Target, a bacterial CYTH domain-containing protein: MGLEIERKFLVNHTLWQPSDNGILYRQGYIYTHNGNTVRVRIAGNKGYLTLKGKTKGSVRSEFEYEIPLDDAGEMLDTLCDRPLIEKIRFKQKIGELTWEIDNFLGENQGLTLAEVELKNENQKVILPSWVTEEVTHDRRYYNSNLAKNPYSKW

Starting design, a 93-residue minibinder: GKEEIRRVYRRAEENAARMGARRPLPKLPKIDAVDLDDPRSLGQLLFAAVILYAAYRIIDEEERERMTEEERRQMEEQGELLFELIAALKAAQ

Structure prediction before any mutation:
Amino acid sequence: MGLEIERKFLVNHTLWQPSDNGILYRQGYIYTHNGNTVRVRIAGNKGYLTLKGKTKGSVRSEFEYEIPLDDAGEMLDTLCDRPLIEKIRFKQKIGELTWEIDNFLGENQGLTLAEVELKNENQKVILPSWVTEEVTHDRRYYNSNLAKNPYSKW
Amino acid sequence: GKEEIRRVYRRAEENAARMGARRPLPKLPKIDAVDLDDPRSLGQLLFAAVILYAAYRIIDEEERERMTEEERRQMEEQGELLFELIAALKAAQ
């Protein structure tokens, strides 16, 4: 069992420039209820199954398993709610922290979100110049909600 | 529907009973103890089925090599049954 502590931000598109290390993510949700989620993801050429528990503050239980790619594909096609989330994820190390910047595609096109995973809730984060509004607790920007109410329909 | 859930669930129970377990696996509740009309019960069962699916489908190479051919076949069959159960539970939501 792992704990996930993260902060989430909007991104200034004129200041942030994508690198050439982006990885295509395709993901969907089999189950979302009461803060619990079951997510399937293909990241590049690897499949994952993720169970997430309720969030308390910035902390969330997470269990992630690599699964056969063909299983992940079939789950995305037949078990996940539609539409799927599609995005290109970039990783950028700034100081001690790794930032993940997601450039959304398809029905969420136009949205870019940055996330940083913390070792503890009180960890100081020096914000890069390209982050804007913090949206950590804004449910509209949860990936599970973007799957149900995509950015194109806001 | 519910009849498909019961049918697949019982097949998974029967297959699990035939298998020689090399590692402890969580048990699904008896199907007669599950309230298929309660959405909370269906959600809990879906969550459990996904966990069990992962347990049967994620077998490292060393573990796989120690199994007999029949044991590997039974593990694969259980994974397929759990996938069918997940699909049936999802359709009931």
């Amino acid at each position: 069992m792992g704990l996930e502590i993260e902060r989430k931000f909007l991104v200034n598109h004129t200041l942030w420039q994508p690198s050439d290390n982006g990885i295509l993510y395709r993901q969907g949700y089999i189950y979302t209820h009461n803060g619990n989620t079951v997510r399937v993801r293909i990241a590049g050429n690897k499949g994952y199954l993720t169970l997430k528990g309720k969030t308390k503050g910035s902390v969330r239980s997470e269990f992630e398993y690599e699964i056969p790619l063909d299983d992940a594909g079939e789950m995305l096609d037949t078990l996940c709610d539609r539409p799927l989330i599609e995005k290109i994820r970039f990783k950028q190390k700034i100081g001690e922290l790794t930032w993940e910047i997601d450039n959304f595609l398809g029905e969420n096109q136009g949205l870019t979100l940055a996330e940083v995973e913390l070792k503890n809730e009180n960890q100081k984060v020096i914000l890069p110049s390209w982050v804007t509004e913090e949206v950590t607790h804004d449910r509209r920007y949860y990936n599970s909600n973007l799957a149900k109410n995509p950015y194109s329909k806001w | 529907g519910k009849e498909e859930i019961r049918r697949v669930y019982r097949r998974a129970e029967e297959n699990a009973a035939r298998m020689g377990a090399r590692r402890p696996l969580p048990k699904l509740p008896k199907i007669d103890a599950v309230d298929l009309d309660d959405p909370r019960s269906l959600g809990q069962l879906l969550f459990a089925a996904v966990i069990l699916y992962a347990a049967y489908r994620i077998i490292d190479e060393e573990e796989r090599e120690r199994m007999t051919e029949e044991e590997r076949r039974q593990m694969e069959e259980q994974g397929e049954l759990l996938f069918e159960l997940i699909a049936a539970l999802k359709a009931a939501q």

The site on the target spans strands, loops and a helical stretch. The strands supply nonpolar side chains, including Ile30, Val38, Leu49 and Leu51, along with Tyr31, His33, Tyr65 and Glu66. A loop carrying Ile67 and Pro68 leads into the helical residues Asp71, Glu74, Met75 and Leu79.

All structures and binding changes described here are computational predictions, not experimental observations. Each variant is made from the best design so far, called the incumbent, and compared with it. The first incumbent is the starting design, which has no reliable placement on the target.

## Variant 1: I58H

Can I58H, in a binder loop, be regarded as beneficial for engaging the target?

Result: Yes, it is predicted to be beneficial. The binder now takes up a defined position, with its His58 resting against target Tyr65. A ring that is both flat and polar may suit this tyrosine better than a branched hydrocarbon does, although there are no dependable earlier contacts to compare. This variant becomes the incumbent.

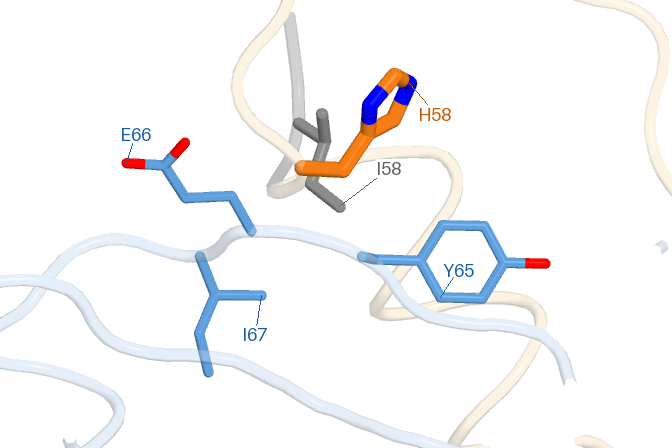
I58H near target Tyr65, Glu66 and Ile67, with the old side chain in gray, the new one in orange and target residues in blue. Dashes in these pictures mark polar contacts in a single prediction; the text goes by what most predictions agree on, which may be fewer bonds.

## Variant 2: H58F

Suppose H58F is introduced at the same loop position. What happens to binding?

Result: It is predicted to weaken greatly. Binder His58 lies against target Tyr65, but with phenylalanine the binder can no longer be placed reliably. An aromatic ring alone seems insufficient, so histidine's smaller size or polar nitrogens may matter. His58 stays.

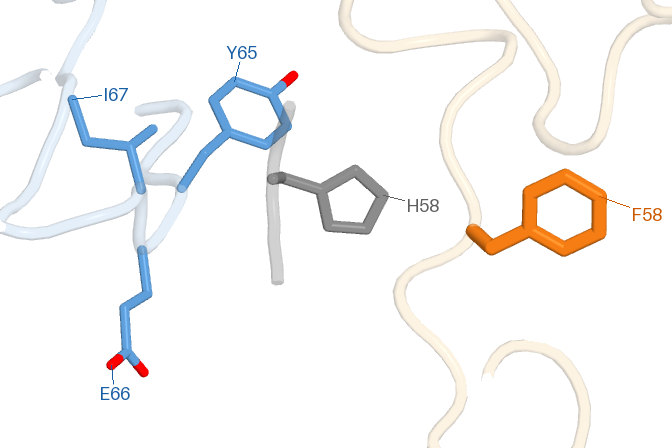
H58F laid onto the earlier design's pose, beside target Tyr65, Glu66 and Ile67.

## Variant 3: R57P

The edit R57P falls in the binder's second helix. How does binding respond?

Result: Predicted binding decreases sharply. Binder Arg57 touches target Pro68 and forms a salt bridge with target Asp71, whereas the proline variant has no trustworthy pose. Proline removes the positive charge and lacks the backbone NH that helices use for hydrogen bonding. Either loss could contribute, and Arg57 is kept.

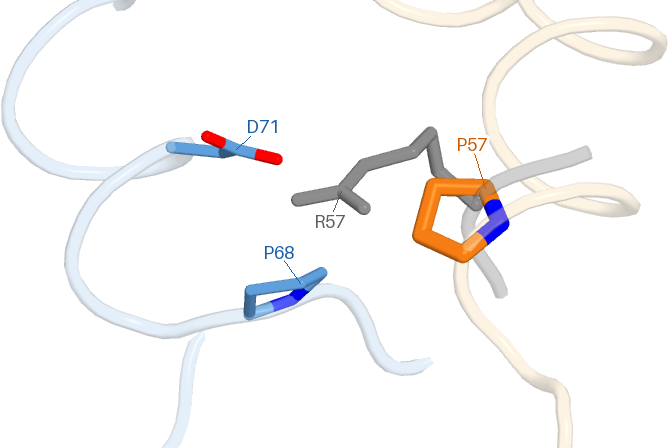
R57P with target Pro68 and Asp71.

## Variant 4: F47W

Is F47W, in the second helix, beneficial for binding?

Result: No, it is predicted to be inconsequential. Binder Phe47 sits against target Tyr31, Asn36, Val38 and Leu51, and tryptophan meets the same residues. This surface apparently has room for the larger ring but offers it no new partner. The incumbent keeps Phe47.

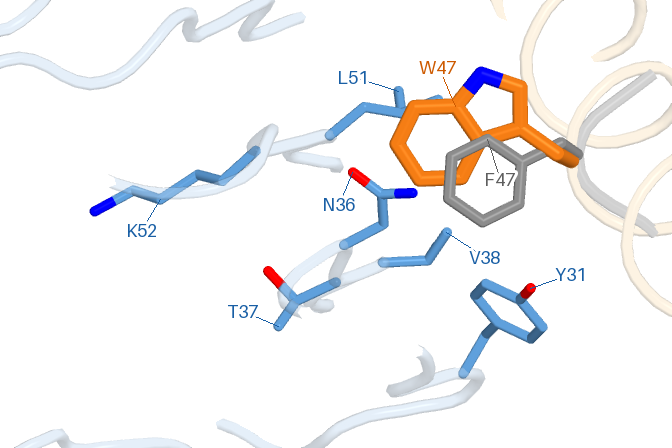
F47W among target Tyr31, Asn36, Val38 and Leu51.

## Variant 5: G43T

Suppose G43T adds a side chain earlier in that helix. What becomes of binding?

Result: Little change is predicted. Binder Gly43 only grazes target Tyr31, while threonine leans on it and forms a hydrogen bond to it. Elsewhere, binder Lys90 gains contact with target Ile30, but binder His58 loses contact with target Tyr65. The gains and the loss may cancel, and the edit is not carried forward.

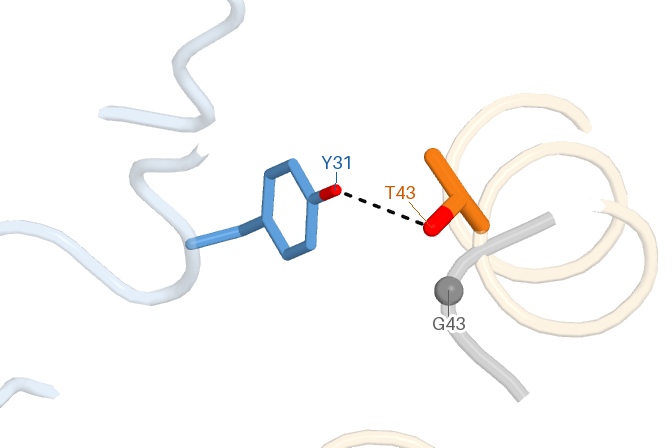
G43T beside target Tyr31.

## Variant 6: V50H

V50H places histidine in the middle of the second helix. What happens to binding?

Result: Modelled binding falls steeply. Binder Val50 nestles against target Val38, Leu49 and Leu51, and with histidine no convincing complex emerges. These neighbours are all hydrocarbons, so a likely cost is burying polar ring nitrogens without hydrogen-bond partners. The incumbent is unchanged.

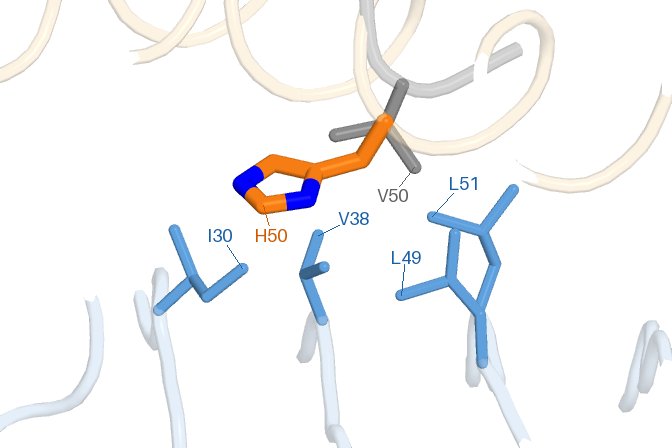
V50H laid onto the earlier design's pose, with target Ile30, Val38, Leu49 and Leu51.

## Variant 7: A54Y

Can A54Y, one helical turn further along, be considered beneficial?

Result: No, it is predicted to be highly detrimental. The methyl group of binder Ala54 meets target Tyr65, and replacing it with a large phenolic side chain leaves the binder's position uncertain. The helix probably approaches the target too closely here to admit a ring. Ala54 remains.

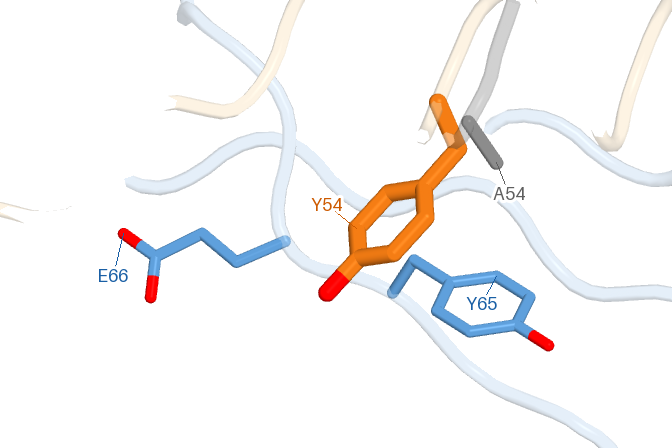
A54Y next to target Tyr65 and Glu66.

## Variant 8: Y53I

Suppose Y53I is made in the second helix. How does binding change?

Result: It is expected to weaken severely. Binder Tyr53 contacts target Leu49, Ile67 and Met75, and it both touches and hydrogen-bonds to target Asp71. The isoleucine variant finds no dependable pose. Tyrosine seems suited to this mixed surface because it combines a broad ring with a polar tip, and isoleucine has neither. Tyr53 is retained.

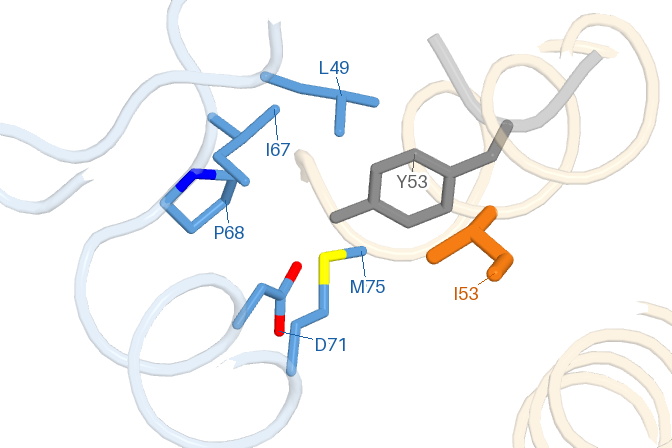
Y53I with target Leu49, Ile67, Asp71 and Met75.

## Variant 9: A54D

A54D brings an acidic side chain into the second helix. What does binding do?

Result: Computed binding drops a long way. The incumbent rests its Ala54 on target Tyr65, but the variant cannot be positioned with confidence. Aspartate is costly to shield from water and is a poorer helix former than alanine. Together with A54Y, this suggests that the position needs something small and uncharged. The edit is dropped.

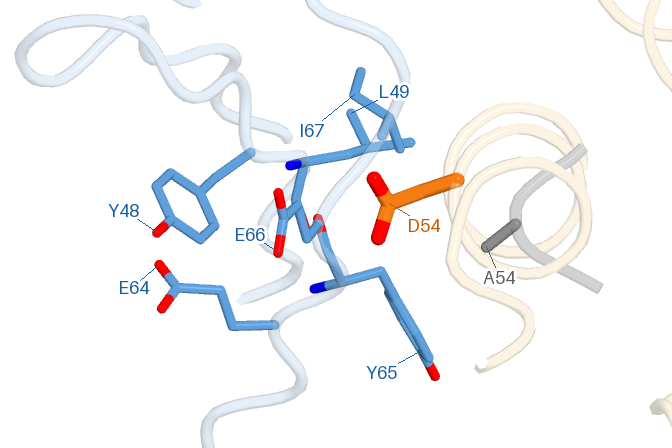
A54D laid onto the earlier design's pose, near target Leu49, Glu64, Tyr65, Glu66 and Ile67.

## Variant 10: F83W

Does F83W, in the binder's fourth helix, benefit engagement of the target?

Result: No, it is predicted to be very harmful. Binder Phe83 lies against Glu74, Met75 and Leu79 on the target's helical stretch, and with tryptophan the complex loses its defined arrangement. The larger double ring, tolerated at binder position 47, may simply not fit here. Phe83 stays.

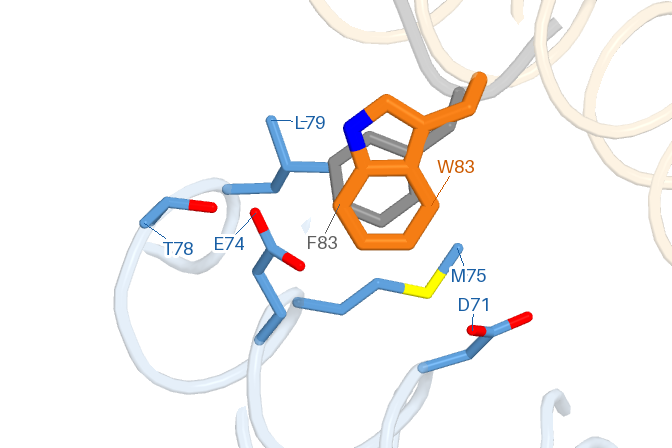
F83W against target Glu74, Met75 and Leu79.

## Variant 11: R40D

Suppose R40D reverses a charge near the start of the second helix. What happens to binding?

Result: It is predicted to improve. Binder Arg40 has no consistent partner on the target, whereas aspartate forms a hydrogen bond with target His33. That bond is only one possible cause. Negative charge is generally favorable at the start of a helix, and removing the arginine could itself help. The new incumbent carries I58H+R40D.

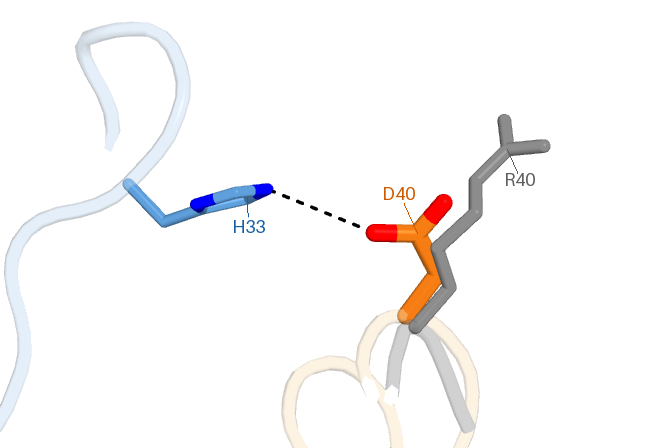
R40D beside target His33.

## Variant 12: I86K

I86K puts a positive charge on the fourth helix. How is binding affected?

Result: Predicted binding decreases greatly. Binder Ile86 just brushes target Leu79, while lysine forms a salt bridge with target Asp81 and a hydrogen bond to the backbone of target Ile30. Binder Arg23 and Leu46 also gain contact with target Tyr65 and Ile30, respectively, and binder His58 hydrogen-bonds to the backbone of target Glu66.

However, binder Tyr53 parts from target Ile67, and binder Ile59 loses both its packing and its backbone-to-backbone hydrogen bond with target Glu66. The new polar interactions may come at the expense of a better fit elsewhere. Ile86 is kept.

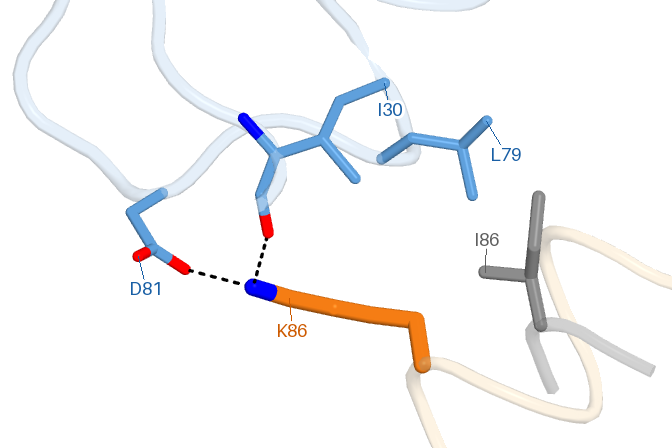
I86K with the old binder laid onto the new pose, showing target Ile30, Leu79 and Asp81.

## Variant 13: D40E

Can D40E, which lengthens the acidic side chain early in the second helix, be regarded as beneficial?

Result: No, it makes little predicted difference. Binder Asp40 hydrogen-bonds to target His33, while glutamate makes only glancing contact with it. Since the bond goes at little cost, the gain from R40D may owe more to charge, or to the absence of arginine. Asp40 remains in the incumbent.

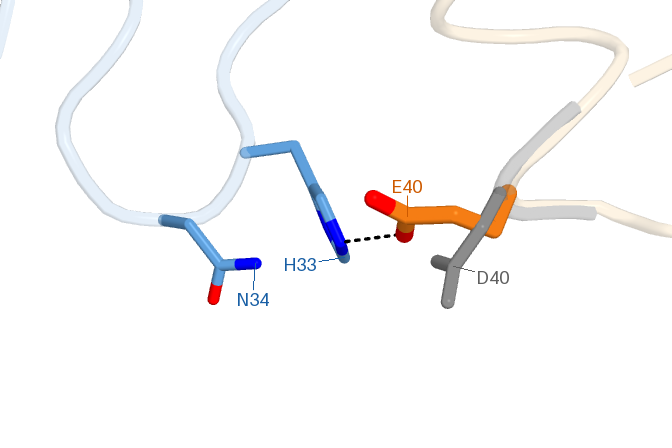
D40E near target His33 and Asn34.

## Variant 14: R57S

Suppose R57S is introduced at the end of the second helix. What becomes of binding?

Result: It is predicted to weaken. Serine touches target Pro68 but gives up the arginine's salt bridge with target Asp71. Binder Ile59 also loses its backbone hydrogen bond with target Glu66 and its packing on target Glu66 and Ile67. A new hydrogen bond from binder Asp40 to target Asn34, and contact between binder Lys90 and target Ile30, apparently do not compensate. Arg57 may help seat the adjoining binder loop, and it stays.

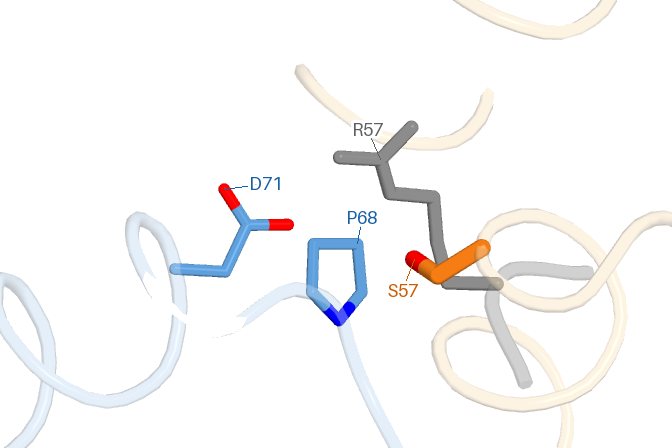
R57S with target Pro68 and Asp71.

## Variant 15: F83E

F83E exchanges a ring for an acid on the fourth helix. What happens to binding?

Result: Modelled binding decreases sharply. In the incumbent, Phe83 contacts target Asp71, Glu74, Met75 and Leu79, while the variant has no credible docked position. Glutamate probably sacrifices nonpolar packing and also brings negative charge close to the target's acids. The edit is discarded.

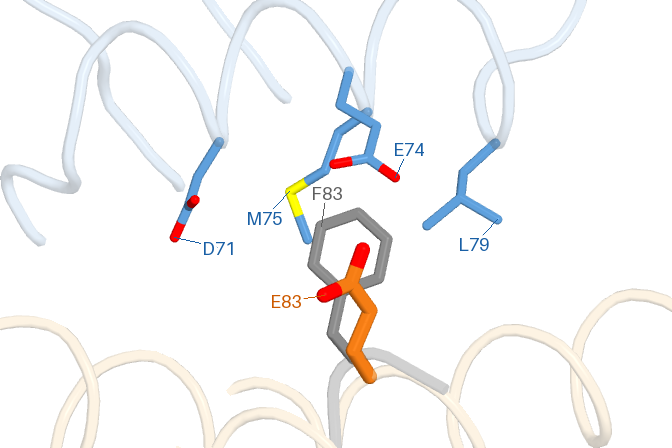
F83E among target Asp71, Glu74, Met75 and Leu79.

## Variant 16: G43N

Is G43N, in the second helix, beneficial for engaging the target?

Result: No, its predicted effect is negligible. Asparagine makes fuller contact with target Tyr31 than glycine does, but the hydrogen bond between binder Asp40 and target His33 disappears. As with threonine, a local gain comes with a loss elsewhere. Gly43 is retained.

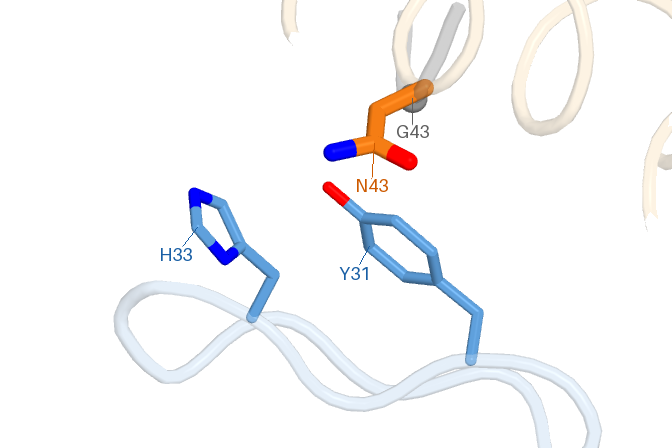
G43N beside target Tyr31 and His33.

## Variant 17: G43D

Suppose G43D places an acid at that position instead. How does binding change?

Result: Hardly at all, according to the prediction. Where glycine skims target Tyr31, aspartate presses against it and adds a hydrogen bond, while binder Asp40 again loses its bond to target His33. The position seems to accept small polar side chains without rewarding them. The incumbent stands.

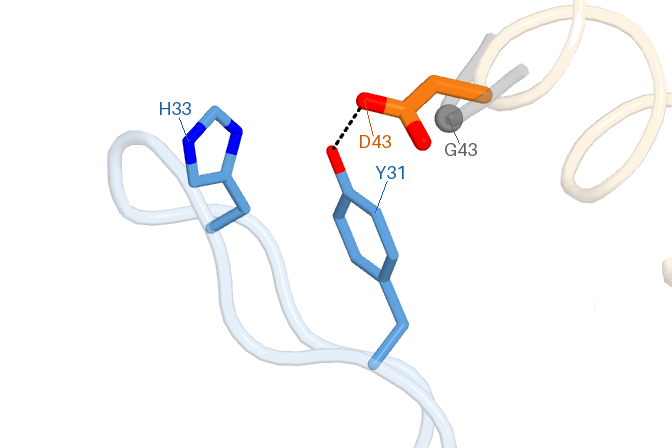
G43D beside target Tyr31 and His33.

## Variant 18: V50F

V50F sets a phenyl ring in the middle of the second helix. What happens to binding?

Result: Predicted binding increases greatly. Phenylalanine keeps valine's contacts with target Val38, Leu49 and Leu51 and extends to target Ile30 and Met75. Around it, binder Leu46 shifts from target Tyr31 to Thr32, and binder Lys90 meets target Ile30. Binder Phe47 loses contact with target Tyr31, as does binder Phe83 with target Leu79.

The ring probably fills a hydrophobic hollow that valine only partly occupies. The contrast with V50H suggests that histidine's difficulty is polarity rather than bulk. This variant becomes the incumbent.

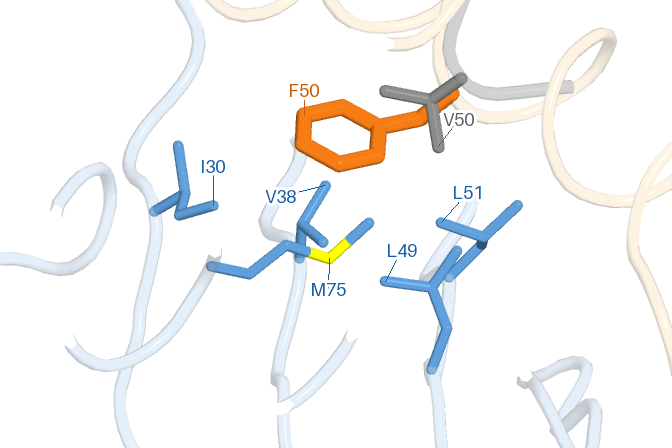
V50F among target Ile30, Val38, Leu49, Leu51 and Met75.

## Which design is best overall?

The best design carries I58H+R40D+V50F. It has a confidently modelled interface and is predicted to bind far better than the starting design.

Final sequence: GKEEIRRVYRRAEENAARMGARRPLPKLPKIDAVDLDDPDSLGQLLFAAFILYAAYRHIDEEERERMTEEERRQMEEQGELLFELIAALKAAQ

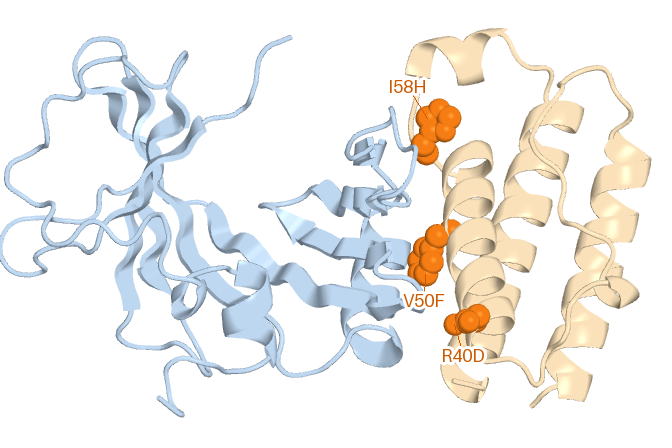
The whole final complex, with the target in pale blue, the binder in pale orange and the side chains that differ from the start as orange spheres.

## What does this target want from a binder?

The predictions favor a helix that lays nonpolar side chains across target Ile30, Val38, Leu49, Leu51 and Met75. At its centre, binder position 50 does best with phenylalanine among the residues tried. Beside it, binder position 47 accepts phenylalanine or tryptophan, and binder Tyr53 supplies both a ring for packing and a hydrogen bond to target Asp71. Binder Leu46, Ile51 and Lys90 add packing, though no variant edits them.

Along the target's stretch from Tyr65 to Asp71, the favored binder residues are a small alanine at 54, a positively charged arginine at 57 and histidine at 58. Binder Ile59 pairs its backbone with target Glu66, and both variants that keep a pose but lose this pairing fare worse. Against the target's helical residues, binder position 83 prefers phenylalanine to a bulkier ring or an acid. At the edge, binder position 40 favors either acidic residue over arginine, while position 43 is indifferent to the edits tried.

In the binder, the predictions argue against a polar ring at 50, isoleucine at 53, bulk or negative charge at 54 and 83, proline or serine at 57, phenylalanine at 58 and lysine at 86. Added hydrogen bonds and salt bridges do not reliably help when other contacts give way. The predictions most clearly favor filling the target's hydrophobic centre while preserving the contacts of binder Tyr53, Arg57 and the loop that follows.